User: The target is a putative RNase H-like HicB family nuclease from Actinomycetes.

Target sequence: MSTYQAVAEREGAWWAVTVPELPGVFTQGRTWAQAQEMARDAIASMLDVDPEHVDVELVPILPDHGETAIEALQAARDRKRAAVAAEAQAMRDAIDRLKAAGVSVRDAGAILGISYQRVSQLSAGSSG

Starting minibinder: SERRLALKVYLLVHDEYLDALRRYRRRRREVRRKLSGPEQREALKAIRREVRQRYAEILGRQEEEWRATATTPEDLRIVEILAEARDQYARR

In silico complex, binder last:
């Protein structure tokens, strides 16, 4: 699966689509959803692959840099996802350290503020 | 900017390009509905080859027209974009 960024800009009633990584790919759509479908198909035809092997991240260009606000929202979402992943890893690491120190599953749960069932689940997952 | 030039190229070719893409999408749906397995894969490859040839023809025609009168650095860059795109579609 390859992911390509496609850029969409309003041209009258349509979204005009270009693909920076693939200069020969152009298309358009009347709606955002259609523009995304058309972009996927256009990219797949350029790459000579089935559309199922192509993923498209469609990005708008808006008046007065309106897309900057959308980019800021996406960046905030990315930071949230990273923080959630980091917390999960830190929890697994803490459980591993407590287990290595001989702390019971029940005491580890009390220390970490989670159920002992949750400690057991996370310990089993980390053994793989 | 390169994006502005890409949009100019799009506006030069968009009607024929879009017609070719819509036809390709329709034929692909028909092939997926009617065929399966190796026959489907070969038919899909064939219609992709056809649409890629059509894109190369469209781009090549525009490249010839723009090259004939190109004098500015911007004009020459548009010719380069058209030629690069044509070559990408002609490649197998």
């Amino acid at each position: 699966m390859s992911t390509y960024q496609a850029v969409a800009e309003r041209e009258g009633a349509w979204w005009a689509v270009t693909v920076p990584e693939l200069p020969g790919v152009f298309t358009q759509g009347r709606t955002w959803a259609q523009a995304q479908e058309m972009a996927r198909d256009a990219i797949a035809s350029m790459l000579d692959v089935d559309p199922e092997h192509v993923d498209v991240e469609l990005v708008p260009i808006l008046p007065d840099h309106g897309e900057t606000a959308i980019e800021a929202l996406q960046a905030a979402r990315d930071r949230k996802r990273a923080a959630v992943a980091a917390e999960a890893q830190a929890m697994r690491d803490a459980i591993d350290r407590l287990k290595a120190a001989g702390v019971s599953v029940r005491d580890a749960g009390a220390i970490l503020g989670i159920s002992y069932q949750r400690v057991s689940q996370l310990s089993a997952g980390s053994s793989g | 900017s390169e994006r502005r030039l890409a949009l100019k190229v799009y506006l030069l070719v968009h009607d024929e390009y879009l017609d070719a893409l819509r036809r390709y999408r329709r034929r692909r749906r028909e092939v997926r509905r009617k065929l399966s397995g190796p026959e489907q894969r070969e038919a899909l490859k064939a219609i992709r080859r056809e649409v890629r040839q059509r894109y190369a023809e469209i781009l090549g025609r525009q490249e010839e027209e723009w090259r004939a009168t190109a004098t500015t650095p911007e004009d020459l860059r548009i010719v380069e974009i058209l030629a690069e795109a044509r070559d990408q579609y002609a490649r197998r």

All structures and binding effects here are computed predictions, not measurements.

Where does the binder swap R48K belong: stronger binder, weaker binder, or no change?

Model: Weaker binder, by prediction. R48, in the binder's second helix, forms salt bridges with target D48 and D50 and rests against V49. Lysine keeps the charge but may span the two acids less well than arginine's broad tip. That is an inference, since this candidate cannot be placed reliably on the target. The start remains the working design.

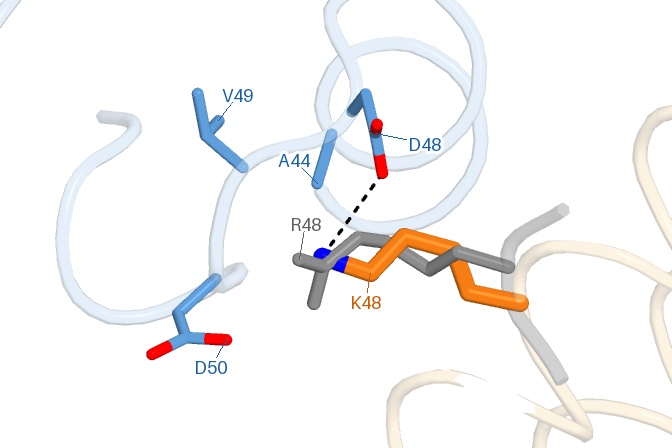
R48K near target D48, V49 and D50, with the old side chain gray, the new one orange and target residues blue. Each close-up shows one of several predicted models, with close polar atoms joined by dashes; the description keeps to bonds found in a majority of the models.

User: How would L7M change the interaction?

Model: It is predicted to strengthen it greatly. In the first helix, L7 only grazes target E9, E11 and A16, whereas methionine settles onto A16, perhaps because an unbranched chain fits the strand surface better. Binder L11 and L18 also gain contact with target E11 and W14, respectively. This becomes the working design.

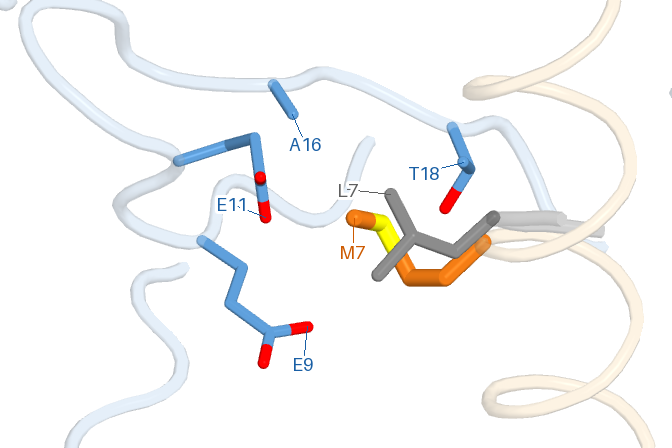
L7M beside target E9, E11, A16 and T18.

User: True or false: R3Q+R22Q binds less tightly than the working design.

Model: False; it is modelled to bind more tightly. Binder position 3 trades a salt bridge with target E9 for a hydrogen bond to T18, while staying against I61. Position 22 is peripheral before and after. The new hydrogen bond may help, but neither swap is tested alone. Both carry forward.

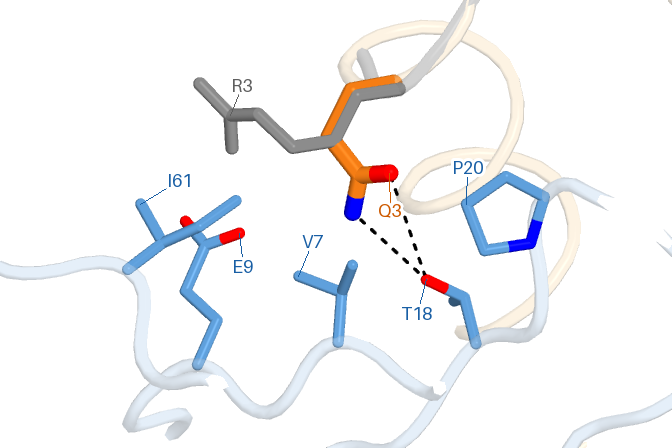
R3Q among target E9, T18 and I61.

User: Is binding lost with Q3E+R52A?

Model: Yes, predicted binding declines sharply, and no trustworthy complex emerges. Alanine cannot reproduce R52's hydrogen bonds to the target backbone at S45 and M46, and replacing Q3 with glutamate may put a negative charge near target E9. Either could contribute.

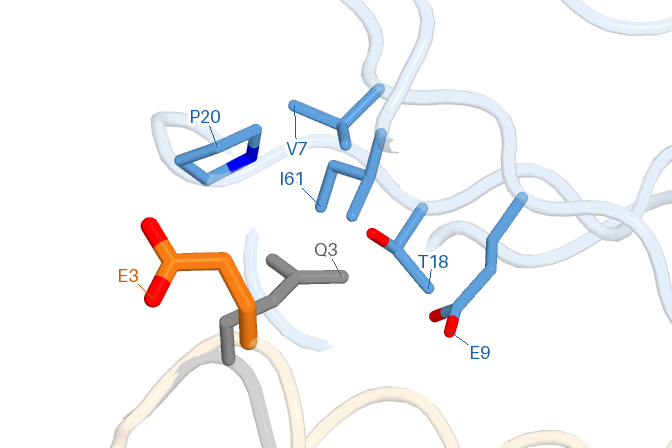
Q3E with target E9, T18 and I61.

User: What happens to binding with R48E+V51L?

Model: It gets much weaker in the prediction. Binder position 48 gives up its salt bridges and sets an acid close to target D48, while position 51 only skims target S45 with either side chain. Charge repulsion is a plausible cause, though the swaps are not separated.

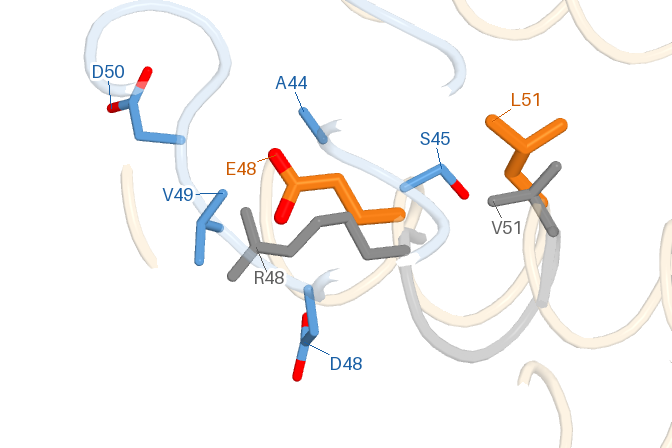
R48E+V51L near target S45, D48 and D50.

User: Stronger, weaker or no change for R52W?

Model: Much weaker, as computed. Tryptophan keeps the hydrogen bond to the target's S45 backbone and the contact with D48, but drops the bond to M46. Binder L21 also loses touch with target D41 and A42. A bulky, neutral ring probably cannot replace arginine's several hydrogen-bond donors at the end of this target helix.

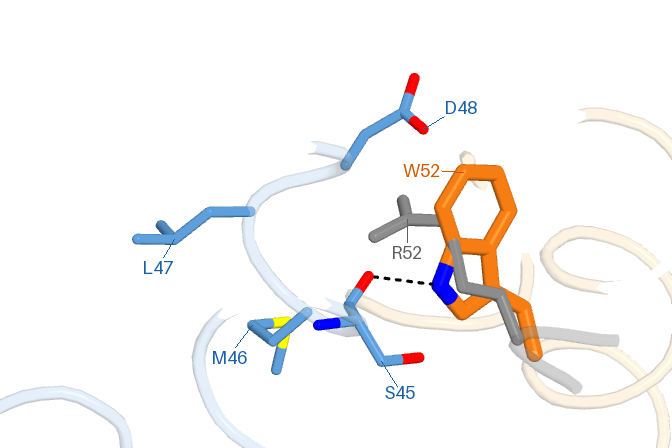
R52W beside target S45, M46, L47 and D48.

User: How would V13E affect the interaction?

Model: It is expected to weaken it severely. Binder V13 lies against target F26, while glutamate finds no lasting partner. The binder shifts, and its Q3 and A6 lose their hold on target T18. The likely problem is the cost of burying a charge beside an aromatic ring.

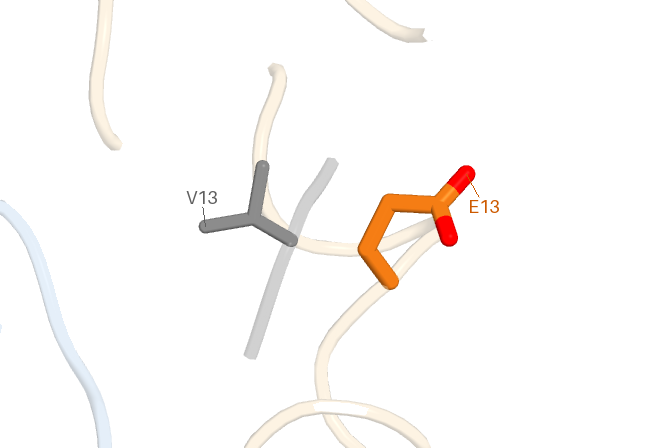
V13E, with the old binder laid onto the new pose.

User: True or false: the A6R candidate binds less tightly than the working design.

Model: False; predicted binding is roughly equal. Alanine sits on target T18, whereas arginine reaches P20. Binder Q3 gains a hydrogen bond to target E9, but binder Y10 loses one to target Q28, so gains and losses may cancel. A6 stays.

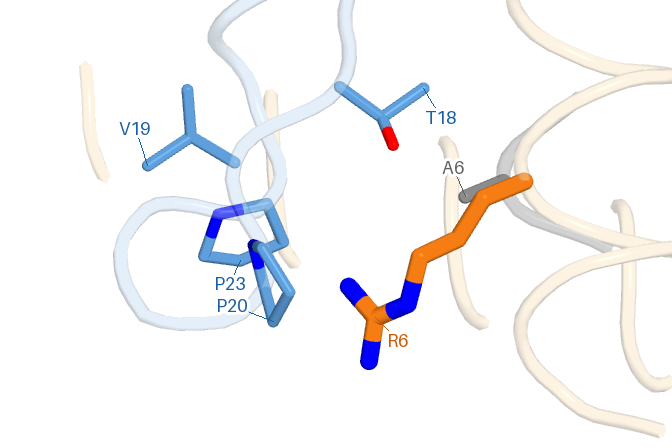
A6R near target T18 and P20.

User: Does A85S cost any binding?

Model: Yes, modelled binding declines. A85, in the binder's third helix, just brushes target G24, and serine brushes both P23 and G24. These contacts don't explain the loss, though serine's lower preference for helices might.

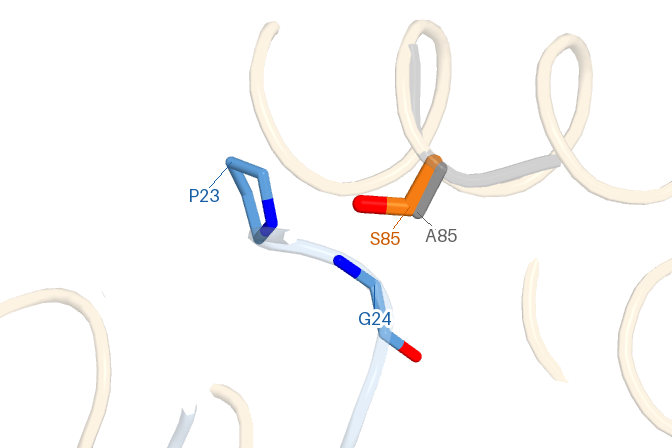
A85S next to target P23 and G24.

User: What happens if we go with L44A+R52Y?

Model: Predicted binding gets far weaker, and the candidate's placement is too uncertain to give new contacts. Binder L44 hardly reaches target D50, while R52 bonds to the target backbone at S45 and M46. Losing that arginine would fit the R52W result, but L44A may contribute too.

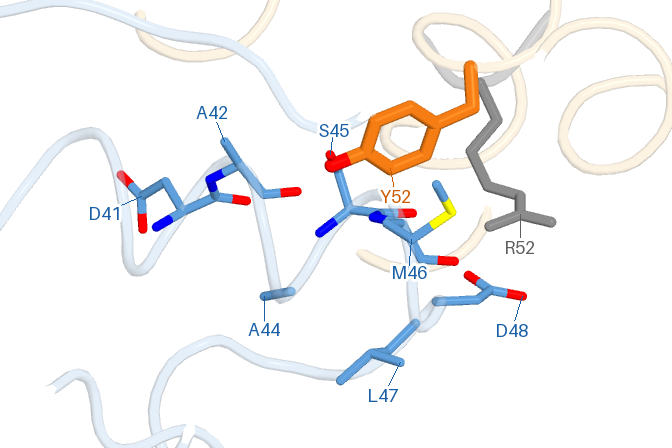
R52Y laid onto the earlier design's pose, near target S45, M46 and D48.

User: Which bin takes Y10V+Y89L: stronger, weaker or unchanged?

Model: Weaker, the prediction says. Valine still touches target A16 and F26, and leucine still touches M46. However, Y10's hydrogen bond to target Q28 and Y89's to the target's G24 backbone both disappear. Nonpolar contact alone seems insufficient, though each swap's share is unknown.

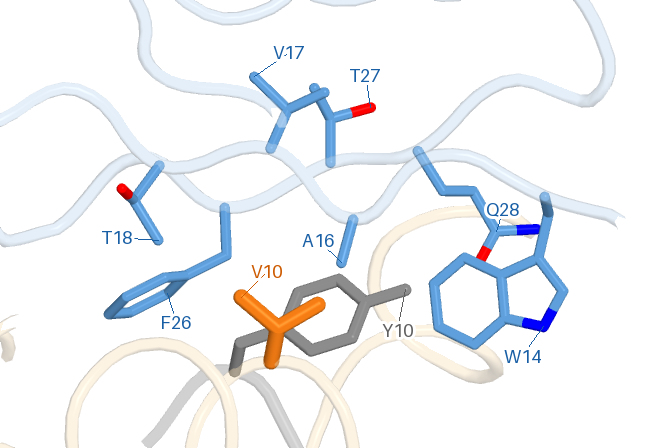
Y10V among target W14, A16, F26 and Q28.

User: What would L21A do to the interaction?

Model: It would be expected to weaken it. Leucine nestles against M38, D41 and A42 on the target's helix, and alanine retains only a faint contact with M38. This position seems to need enough length to reach across.

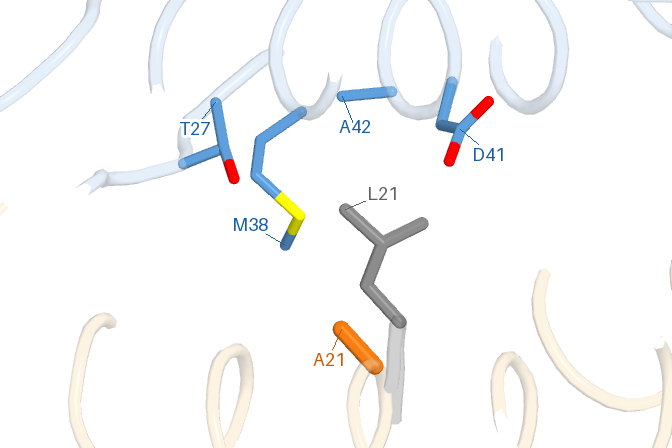
L21A facing target T27, M38, D41 and A42.

User: True or false: Y55T loosens binding.

Model: True, and the predicted loss is large. Binder Y55 only grazes target S45, and threonine makes no consistent contact, so direct contacts explain little. Elsewhere, binder H14 loses its hydrogen bond to target Q28, and binder L18 leaves target W14. The tyrosine may support the arrangement of the binder's helices.

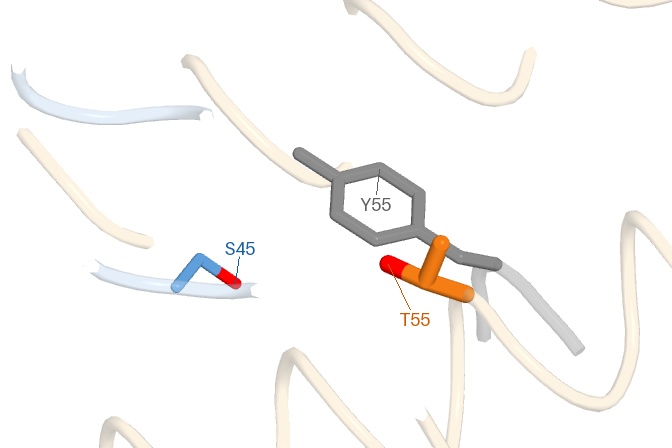
Y55T near target S45.

User: Is binding lost with Y17V+R28H?

Model: Yes, computed binding declines. Y17 covers target F26 and hydrogen-bonds to the G24 backbone, whereas valine scarcely reaches F26. Histidine gives up R28's salt bridge with target D41. Each swap removes a polar link, so either may matter.

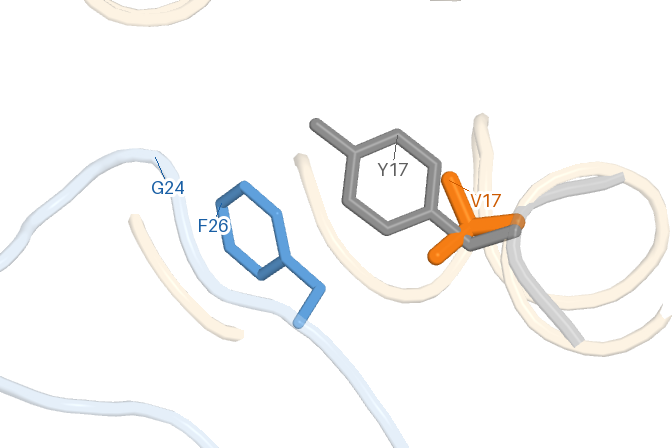
Y17V beside target G24 and F26.

User: What happens to binding with L11Y?

Model: Nothing really; the prediction is roughly unchanged. Both side chains lean on target E11, and tyrosine adds a hydrogen bond to it, which may only replace one with water. The working design keeps L11.

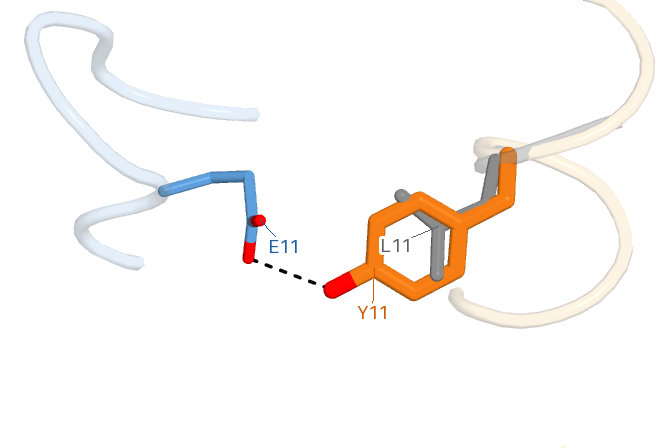
L11Y with target E11.

User: How does L18W+L21Q sort: stronger, weaker or no change?

Model: Stronger, as modelled. Tryptophan keeps L18's contacts with target W14 and Q28 and extends to M38. Glutamine exchanges L21's nonpolar contacts for hydrogen bonds to target T27 and the M38 backbone, which may pay for placing a polar group there. Binder R48 also gains bonds to the target backbone at D48 and V49. The credit belongs to the pair, and both enter the working design.

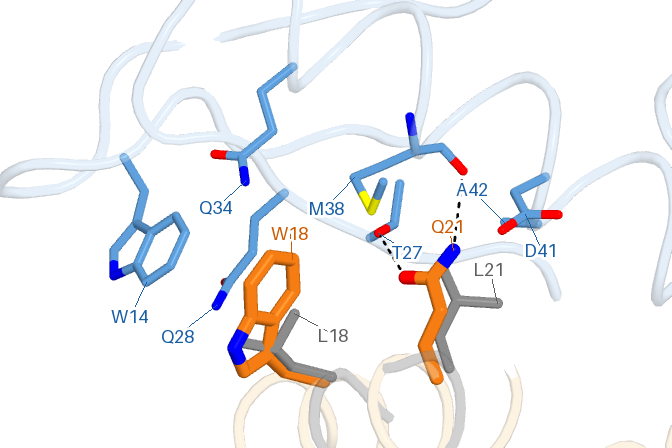
L18W+L21Q among target W14, T27, Q28 and M38.

User: How would Y24P+R48K change the interaction?

Model: It would weaken it greatly, by prediction. Lysine keeps the salt bridge with target D48 but loses the one with D50, along with the backbone bonds. Y24's light contacts with target D41 and S45 vanish, and proline probably distorts the binder's first helix.

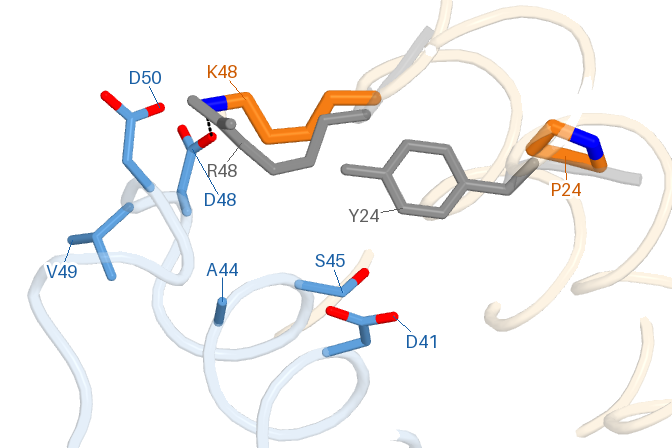
Y24P+R48K near target D41, S45, D48 and D50.

User: True or false: A6S+Y10I binds less tightly than the working design.

Model: True, it is predicted to bind far less tightly. Serine loosens A6's contact with target T18. Isoleucine touches target A16, V17, T18 and F26 but lacks Y10's hydrogen bond to target Q28, and binder Y17 loses its bond to target G24. Both candidates that replace Y10 fare worse, although neither isolates it.

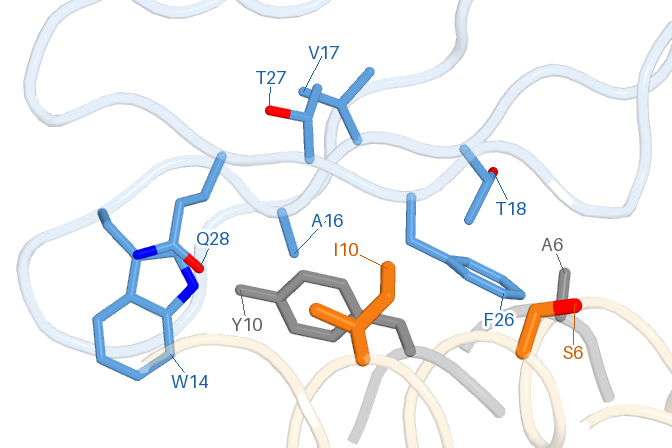
A6S+Y10I against target A16, T18, F26 and Q28.

User: Is any binding lost with L11H?

Model: No, it is preserved in the prediction. Histidine keeps leucine's contact with target E11 and, like tyrosine, adds a hydrogen bond without clear benefit. The position appears tolerant, and L11 stays.

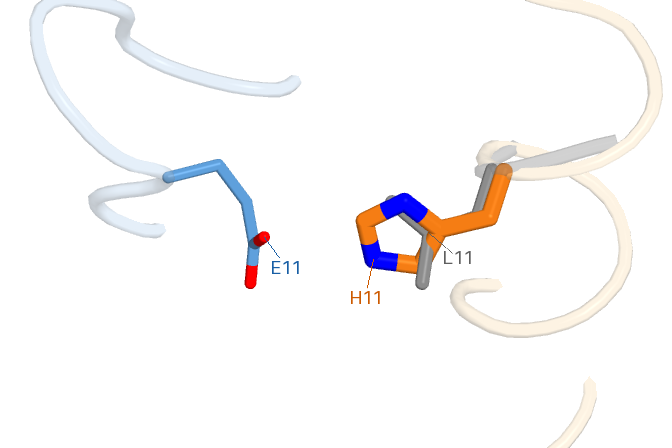
L11H with target E11.

User: Which design comes out best overall?

Model: The one carrying R3Q+L7M+L18W+L21Q+R22Q. Its interface is modelled with confidence, and it is predicted to bind far better than the start.

Final sequence: SEQRLAMKVYLLVHDEYWDAQQRYRRRRREVRRKLSGPEQREALKAIRREVRQRYAEILGRQEEEWRATATTPEDLRIVEILAEARDQYARR

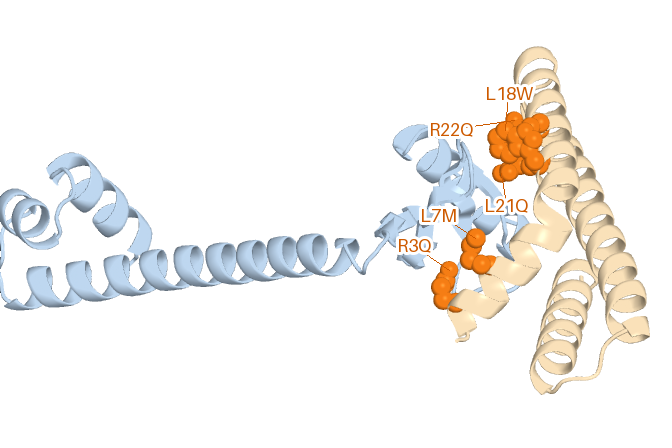
The final complex, with the target pale blue, the binder pale orange and side chains that differ from the start as orange spheres.

User: What does this target want from a binder?

Model: The predictions favor a first helix that lays nonpolar side chains on the target's strands: binder M7 on target A16, binder V9 and V13 on target F26, and binder W18 across target W14 and M38. Binder Y10, Y17 and Y89 combine ring contacts with hydrogen bonds, while Q3, H14 and Q21 bond to target T18, Q28 and T27, respectively.

Along the target's acidic helix and loop, they favor arginine. Binder R25, R28 and R32 supply salt bridges, R48 spans target D48 and D50, and binder R52 holds the target backbone at S45 and M46.

They disfavor replacing binder R48, even with lysine, or R52, as well as an acid at position 13, alanine at 21, serine at 85 and probably proline within the first helix. Y55 is worth keeping despite its slight contact. Position 11 accepts tyrosine or histidine and position 6 accepts arginine, but an extra hydrogen bond does not by itself ensure better predicted binding.